# Designing an antibody Fv against a Corynebacterium transporter

Target, a Corynebacterium transporter (possibly a single domain): MTKTYRISGPKDDVAVDSLKDELSLVDGTHEVDVDLEAGHLTVVGFTFADEDIVQAAKNAGYVIEI

Starting Fv, numbered sequentially along each chain: VH: QVQLQQSGAELARPGASVKLSCKASGYTFTRFAIQWLKQRPGQGLEWIGAISLNSGRTKFTQKFKDKATLTADKSSTTAYMQLSSLASEDSAVYYCARFRWQLRGIDYWGQGTTLTVSS VL: QAVVTQESALTTSPGETVTLTCRSSTGAITTSDYANWVQEKPDHLFTGLIGGTSIRLPGVPARFSGSLIGDKAALIITGAQTEDEAIYFCALDANPRWVFGGGTKLTVL

Co-folded model of the target and the binder:
């Protein structure tokens, strides 16, 4: 399963690492790619829920736009 | 210096619970998840799960989902693992460790906490 | 579920190059498995050596390197030293996360 989200938030390396760390803890996630210049988040995994991705991003100070 | 300082050895009876701690120090942010691992002779290392010190979000191997509870205290930069309904197979050395996303690497490990479950 | 297999023991001498390997039961190891290598010395002293297949972690001596060789992940110790006598674990980033091998005991005579 691969999903792409629109995302905005801090661009510094510390913040991006925190985002990736939170997303990696969502059940079913395996790979996370963040391109903040393009405003894209790509998540690869087995099965994961959009609401869990949104909450994990929020925990790291990011906004997922639907 | 990055350090993961774990709590001391535990002796417990079957059916009891125990709470292990892992204090992180020597880095300026609580941005890394703390990993928990179990080591038994003949079974090697098993990944139990991880917790974010920032949000408290957790992830577990299915085997440990009902055995372990992970918590964290952000202000003291301490992670905790509670093991419930202890049995002889829970006797092991338990480690906490740090994962670094940019290196995709598990770099620093605690010294381990030995748990002995005996009747 | 993946099973990660390593040599149980290897013997080398100071100054020699030794290669430790890691196999997955699910197929060839690729860079998407993000193989890690971890060293265990006496008294449960664990140290991360390699992350993401080939990235030497900070503070790790240059004699340690990681790569893929055929279908396996490899830890290569170029010019082994007596203090390298230890147990070495391979870990793969699999479902749900880290799966560890049984460890290789390296003896340096």

Nothing was measured in the lab: all structures and outcomes were computed predictions.

## 1. Heavy-chain Lys59Glu and light-chain Ser32Tyr

Heavy-chain Lys59Glu in CDR-H2, together with light-chain Ser32Tyr in CDR-L1, came out far behind the starting design in the prediction. Lys59 had hydrogen-bonded to the backbone of target Ser24 and Thr29 and rested against Leu25, while the Ser32 backbone had bonded to target His30. The variant could not be placed reliably on the target. Glutamate cannot donate hydrogen bonds to backbone carbonyls as lysine can, and tyrosine needs more room than serine, so either replacement could have been responsible. The starting design remained the current lead.

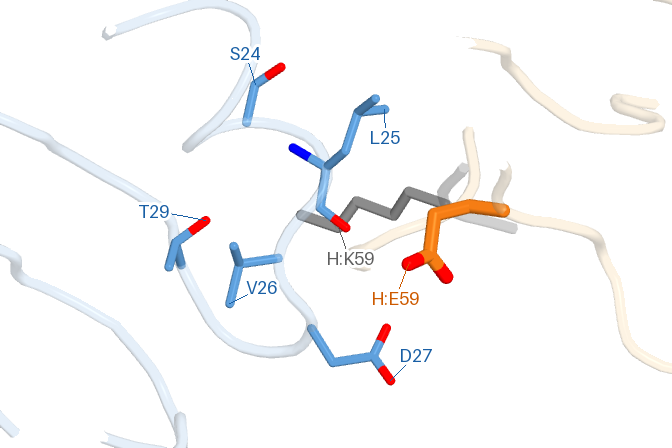
Heavy-chain Lys59Glu near target Ser24, Leu25 and Thr29, with the old side chain in gray, the new one in orange and target residues in blue. These views use one predicted model apiece and draw its polar contacts as dashes; only those that persist from model to model count as bonds in the text.

## 2. Light-chain Arg97Glu

Light-chain Arg97Glu in CDR-L3 gave a large predicted loss and was dropped. Arg97 had only grazed target Ser24 and His30, yet no dependable complex emerged after the replacement. Such light contacts did not explain the result. The target site is rich in acidic residues, so turning a positive charge negative may have caused repulsion.

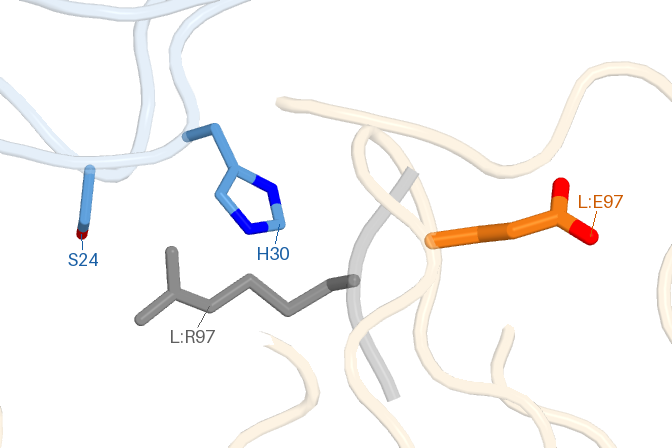
Light-chain Arg97Glu beside target Ser24 and His30.

## 3. Heavy-chain Ala50Gly

With heavy-chain Ala50Gly in CDR-H2, the design came out behind in the prediction and was not kept. Both residues lay just within reach of target Leu25. Elsewhere, heavy-chain Lys59 lost its hydrogen bond to the target Thr29 backbone, and heavy-chain Arg104 gained one to the target His30 backbone. This exchange offered no clear cause, although glycine may have loosened the local structure.

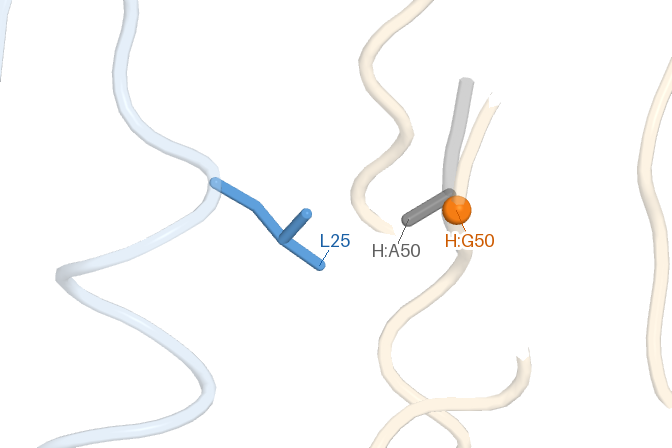
Heavy-chain Ala50Gly next to target Leu25.

## 4. Heavy-chain Ser52Met and light-chain Tyr34Val

This step paired heavy-chain Ser52Met in CDR-H2 with light-chain Tyr34Val in CDR-L1, for a large predicted loss. Ser52 had hydrogen-bonded to target Glu22, and Tyr34 had both bonded to and leaned against target Glu31. The variant's position on the target was too uncertain to assign contacts. Each replacement removed a hydroxyl that had partnered a carboxylate, a plausible cost, but their effects could not be separated. Neither was kept.

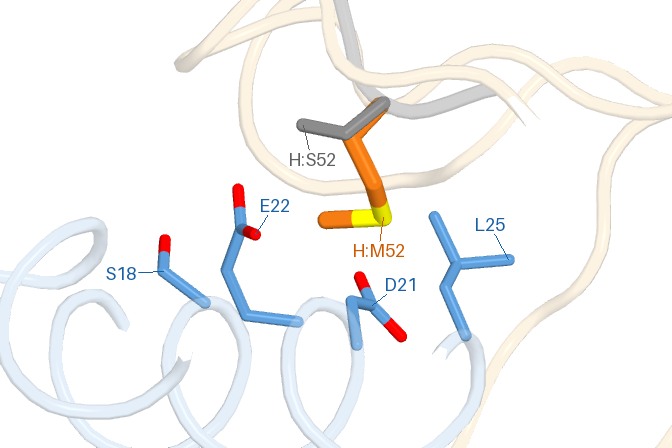
Heavy-chain Ser52Met among target Ser18, Asp21, Glu22 and Leu25.

## 5. Heavy-chain Trp101Arg

Heavy-chain Trp101Arg in CDR-H3 fell behind the current lead in the prediction. Tryptophan had covered target Lys20, Ser24 and Val32, whereas arginine lay against Lys20 alone. Target Glu31 also lost its salt bridge with heavy-chain Arg104 and its packing with light-chain Tyr34. In this setting, arginine apparently gave up the broad ring surface without finding a polar partner. The starting design stayed in place.

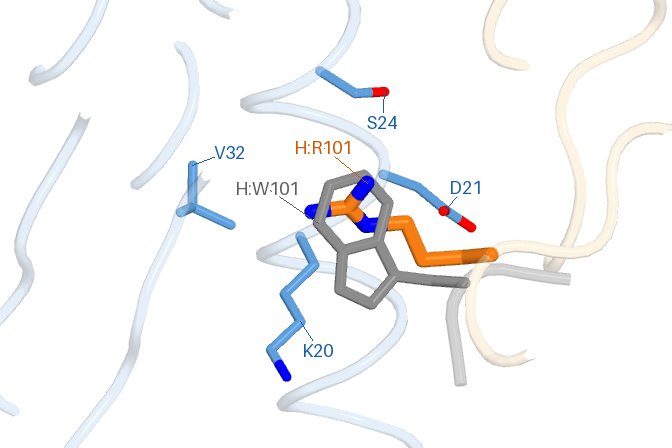
Heavy-chain Trp101Arg with target Lys20, Asp21, Ser24 and Val32.

## 6. Light-chain Asp93Asn

Light-chain Asp93Asn in CDR-L3 left the prediction about level. Aspartate had only brushed target His30, while asparagine hydrogen-bonded to its backbone. However, heavy-chain Arg104 lost its salt bridge to target Glu31 and sat near the like-charged Lys20, and heavy-chain Gln102 stopped packing against target Asp17. These changes may have cancelled out, and the replacement was not adopted.

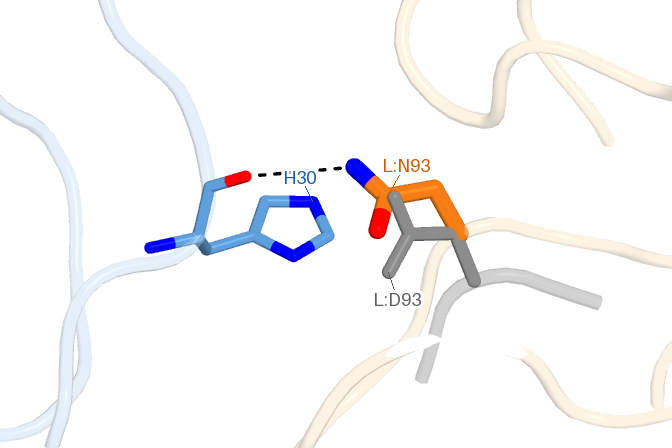
Light-chain Asp93Asn beside target His30.

## 7. Heavy-chain Ala33Leu

Heavy-chain Ala33Leu in CDR-H1 came out ahead in the prediction. Alanine had hydrogen-bonded through its backbone to target Asp21; leucine instead nestled against Asp21 and Leu25, a helical turn apart. The larger nonpolar side chain probably filled space along the helix, outweighing the lost bond between heavy-chain Lys59 and the target Thr29 backbone. This variant became the current lead.

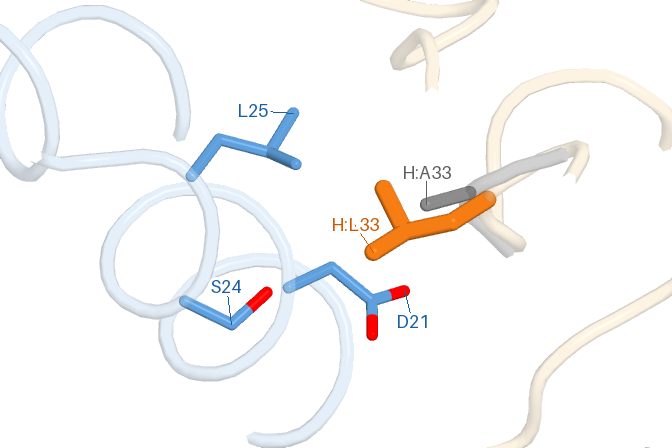
Heavy-chain Ala33Leu facing target Asp21, Ser24 and Leu25.

## 8. Heavy-chain Trp101Arg with Leu33 present

Heavy-chain Trp101Arg, now made on the Leu33 design, produced a large predicted gain. Where tryptophan had lain over target Lys20, Ser24 and Val32, arginine ran along Asp17, Lys20 and Asp21, forming a salt bridge with Asp21 and a hydrogen bond to Ser24. The contacts with target Glu31 survived.

Only heavy-chain Leu33 distinguished this variant from that of step 5, so the value of arginine depended on it. Both side chains touched target Asp21, and leucine may have helped position it for the salt bridge. Arg101 was carried forward.

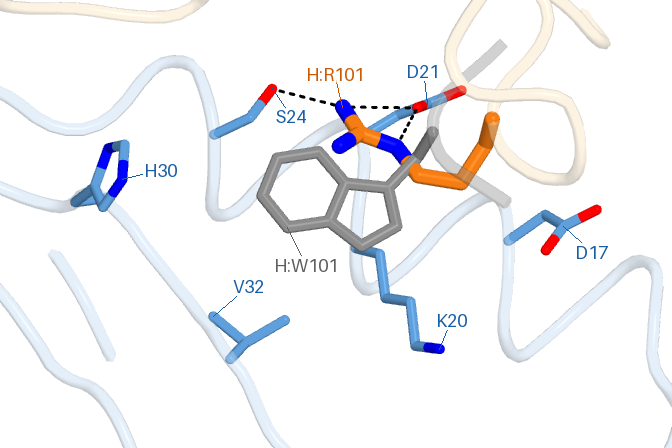
Heavy-chain Trp101Arg with target Asp17, Lys20, Asp21, Ser24 and Val32.

## 9. Heavy-chain Arg31Val

Heavy-chain Arg31Val in CDR-H1 brought a predicted loss and was discarded. Arginine had reached target Val14, but the shorter valine made only faint contact with Asp21. The cost may have come from the missing packing, or from removing a positive charge near an acidic helix.

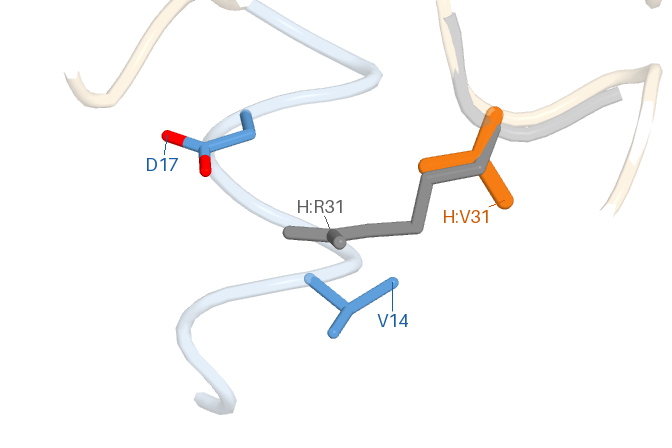
Heavy-chain Arg31Val near target Val14 and Asp17.

## 10. Heavy-chain Gln102Ser and light-chain Pro96Asn

Heavy-chain Gln102Ser in CDR-H3 and light-chain Pro96Asn in CDR-L3 together moved the design ahead in the prediction. Gln102 had hydrogen-bonded to and packed against target Asp17, which serine scarcely reached. Pro96 had made no consistent contact, whereas asparagine settled against target Ser24 and hydrogen-bonded to both the backbone and side chain of Thr29. The new amide contacts were a plausible source of the gain, but neither replacement was tested alone. Both entered the current lead.

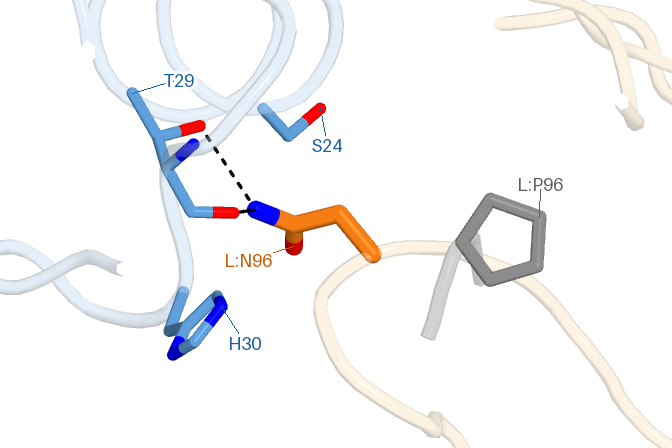
Light-chain Pro96Asn near target Ser24, Thr29 and His30, with the old binder superimposed on the new pose.

## 11. Heavy-chain Arg101Ser and light-chain Asn96Gln

Combining heavy-chain Arg101Ser with light-chain Asn96Gln put the design far behind in the prediction. Ser101 still touched target Lys20 and Asp21 and hydrogen-bonded to Asp21, but lacked arginine's salt bridge and its contacts with Asp17 and Ser24. Gln96 preserved asparagine's contacts and added others, including a bond to the target Ser24 backbone.

Elsewhere, heavy-chain Arg31 shifted from target Val14 to Ser18, heavy-chain Ser102 bonded to target Asp17, and light-chain Tyr34 lost its packing with target Glu31. Removing arginine seemed the likelier cause, though the paired change left this unproven. Neither replacement was retained.

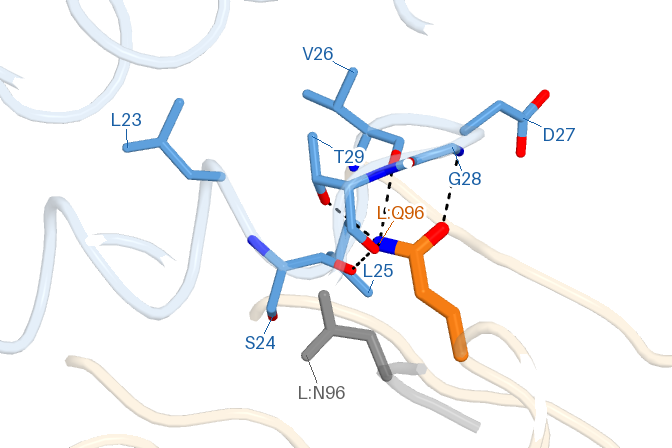
Light-chain Asn96Gln along the target stretch from Leu23 to Thr29.

## 12. Heavy-chain Arg101Tyr

For heavy-chain Arg101Tyr, the predicted loss was large. Tyrosine lay against target Lys20 and Ser24, hydrogen-bonded to the Val32 backbone, and bonded to Asp21 through its own backbone. Heavy-chain Arg31 gained contact with target Ser18, and heavy-chain Arg104 and light-chain Ser32 gained bonds to target His30, while light-chain Tyr34 stopped packing against target Glu31. The added contacts apparently could not make up for the missing salt bridge to Asp21, and Arg101 stayed.

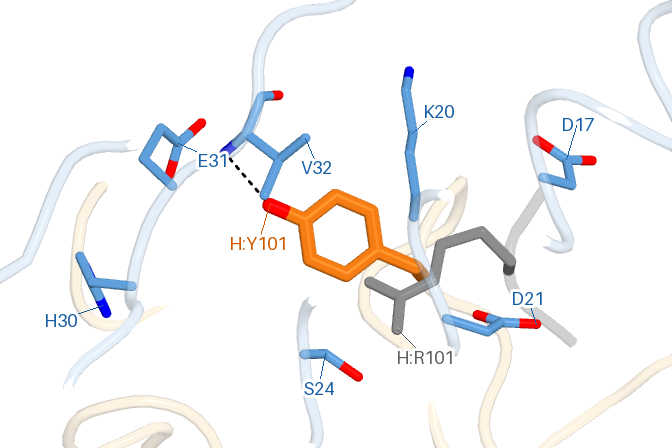
Heavy-chain Arg101Tyr with target Lys20, Asp21, Ser24, Glu31 and Val32.

## 13. Heavy-chain Arg57Lys

Heavy-chain Arg57Lys in CDR-H2 made little difference to the prediction. Lysine rested on target Leu25 as arginine had, and heavy-chain Asn54 gained a hydrogen bond to target Glu22. Either long, positive side chain seemed adequate here. The current lead kept Arg57.

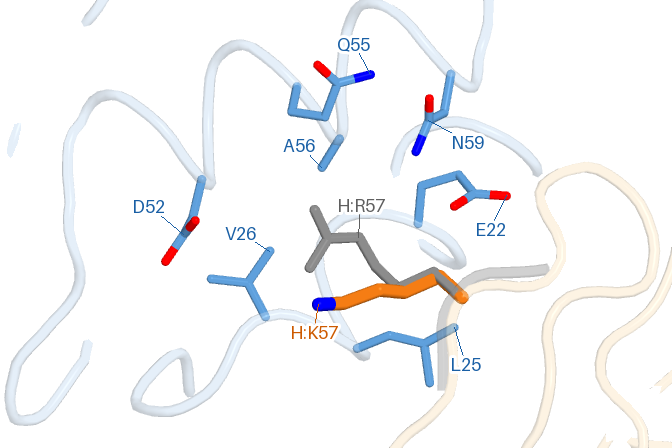
Heavy-chain Arg57Lys near target Glu22, Leu25, Val26 and Asn59.

## 14. Heavy-chain Ser55Pro

The heavy-chain Ser55Pro replacement in CDR-H2 came out behind in the prediction and was set aside. Proline maintained serine's contact with target Asn59 but lost the hydrogen bond to Glu22, while heavy-chain Arg57 gained packing against target Val26. Proline has no donor to offer a carboxylate, and its ring may also have strained the loop.

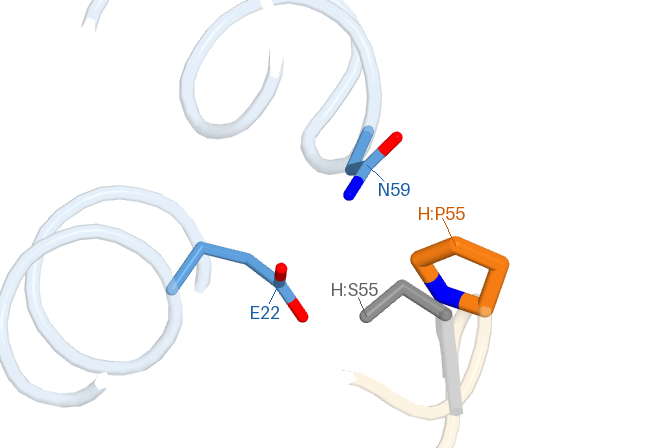
Heavy-chain Ser55Pro with target Glu22 and Asn59.

## 15. Heavy-chain Leu33Tyr

Heavy-chain Leu33Tyr led to a large predicted loss. Leucine had fitted against target Asp21 and Leu25, but tyrosine yielded no trustworthy arrangement of the complex. Taken with step 7, this suggested a space that alanine underfilled and a rigid aromatic ring overcrowded. Leu33 was retained.

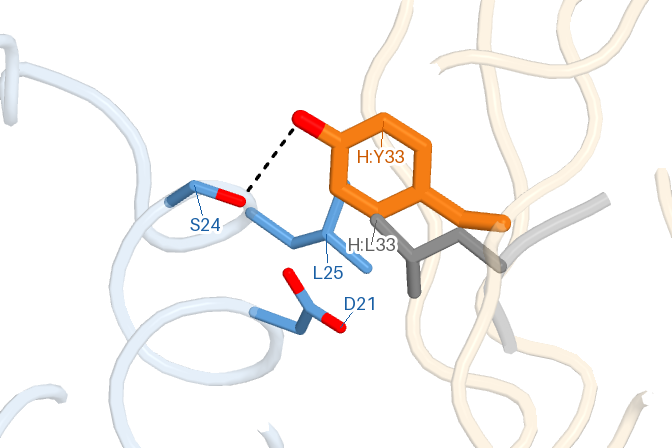
Heavy-chain Leu33Tyr facing target Asp21, Ser24 and Leu25.

## 16. Light-chain Asn95Ser

With light-chain Asn95Ser in CDR-L3, the prediction was essentially unchanged. Both residues touched and hydrogen-bonded to target His30, suggesting that either small polar side chain could serve. The current lead kept Asn95.

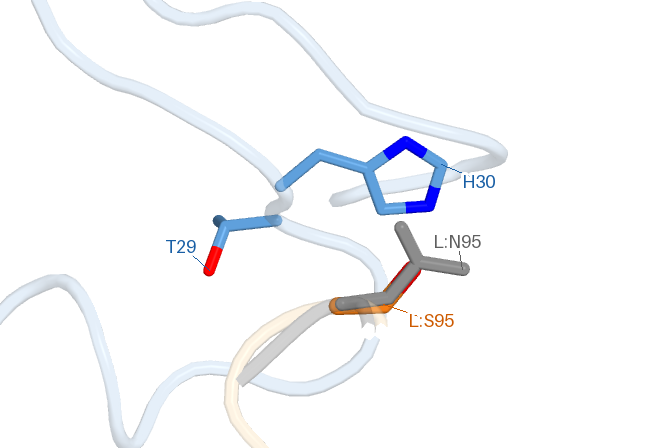
Light-chain Asn95Ser beside target Thr29 and His30.

## Final design

The best design was the one from step 10, carrying heavy-chain Ala33Leu, Trp101Arg and Gln102Ser with light-chain Pro96Asn. It came out far ahead of the starting Fv in the prediction, and its interface was modelled with confidence.

Final sequence: VH: QVQLQQSGAELARPGASVKLSCKASGYTFTRFLIQWLKQRPGQGLEWIGAISLNSGRTKFTQKFKDKATLTADKSSTTAYMQLSSLASEDSAVYYCARFRRSLRGIDYWGQGTTLTVSS VL: QAVVTQESALTTSPGETVTLTCRSSTGAITTSDYANWVQEKPDHLFTGLIGGTSIRLPGVPARFSGSLIGDKAALIITGAQTEDEAIYFCALDANNRWVFGGGTKLTVL

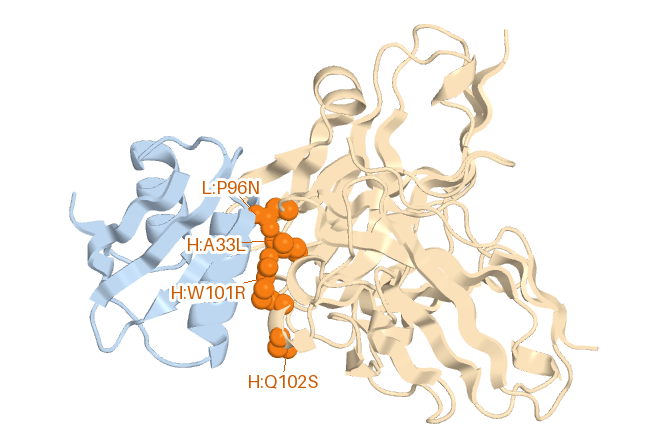
The whole final complex, with the target in pale blue, the binder in pale orange and side chains that differ from the start as orange spheres.

## What the predictions favored

Along the target helix bearing Asp21 and Leu25, the predictions favored a medium-sized aliphatic residue, leucine, at heavy-chain position 33, together with arginine at heavy-chain position 101. Arginine formed its salt bridge to target Asp21, and came out ahead of tryptophan, only once leucine was present.

Around this pair, they favored hydrogen-bond donors and positive charges facing the target's acids: heavy-chain Ser52 and Ser55 at Glu22, and heavy-chain Arg104 and light-chain Tyr34 at Glu31. Long basic side chains also supplied packing, with heavy-chain Arg31 on target Val14 and heavy-chain Arg57 and Lys59 on target Leu25. Amides completed the interface, with heavy-chain Asn54 at the target Asn59 backbone and light-chain Asn96, introduced alongside heavy-chain Ser102, at target Thr29. Lysine was tolerated at heavy-chain position 57, as was serine at light-chain position 95.

In the heavy chain, the predictions argued against tyrosine at 33 or 101, valine at 31, glycine at 50 and proline at 55. They also disfavored reversing a positive charge near this acidic site, as light-chain Arg97Glu showed alone. Heavy-chain Lys59Glu, Ser52Met and Arg101Ser and light-chain Tyr34Val fell behind only in paired steps, but pointed to the same advice: preserve the positive charges and hydroxyls that meet the target's carboxylates and backbone.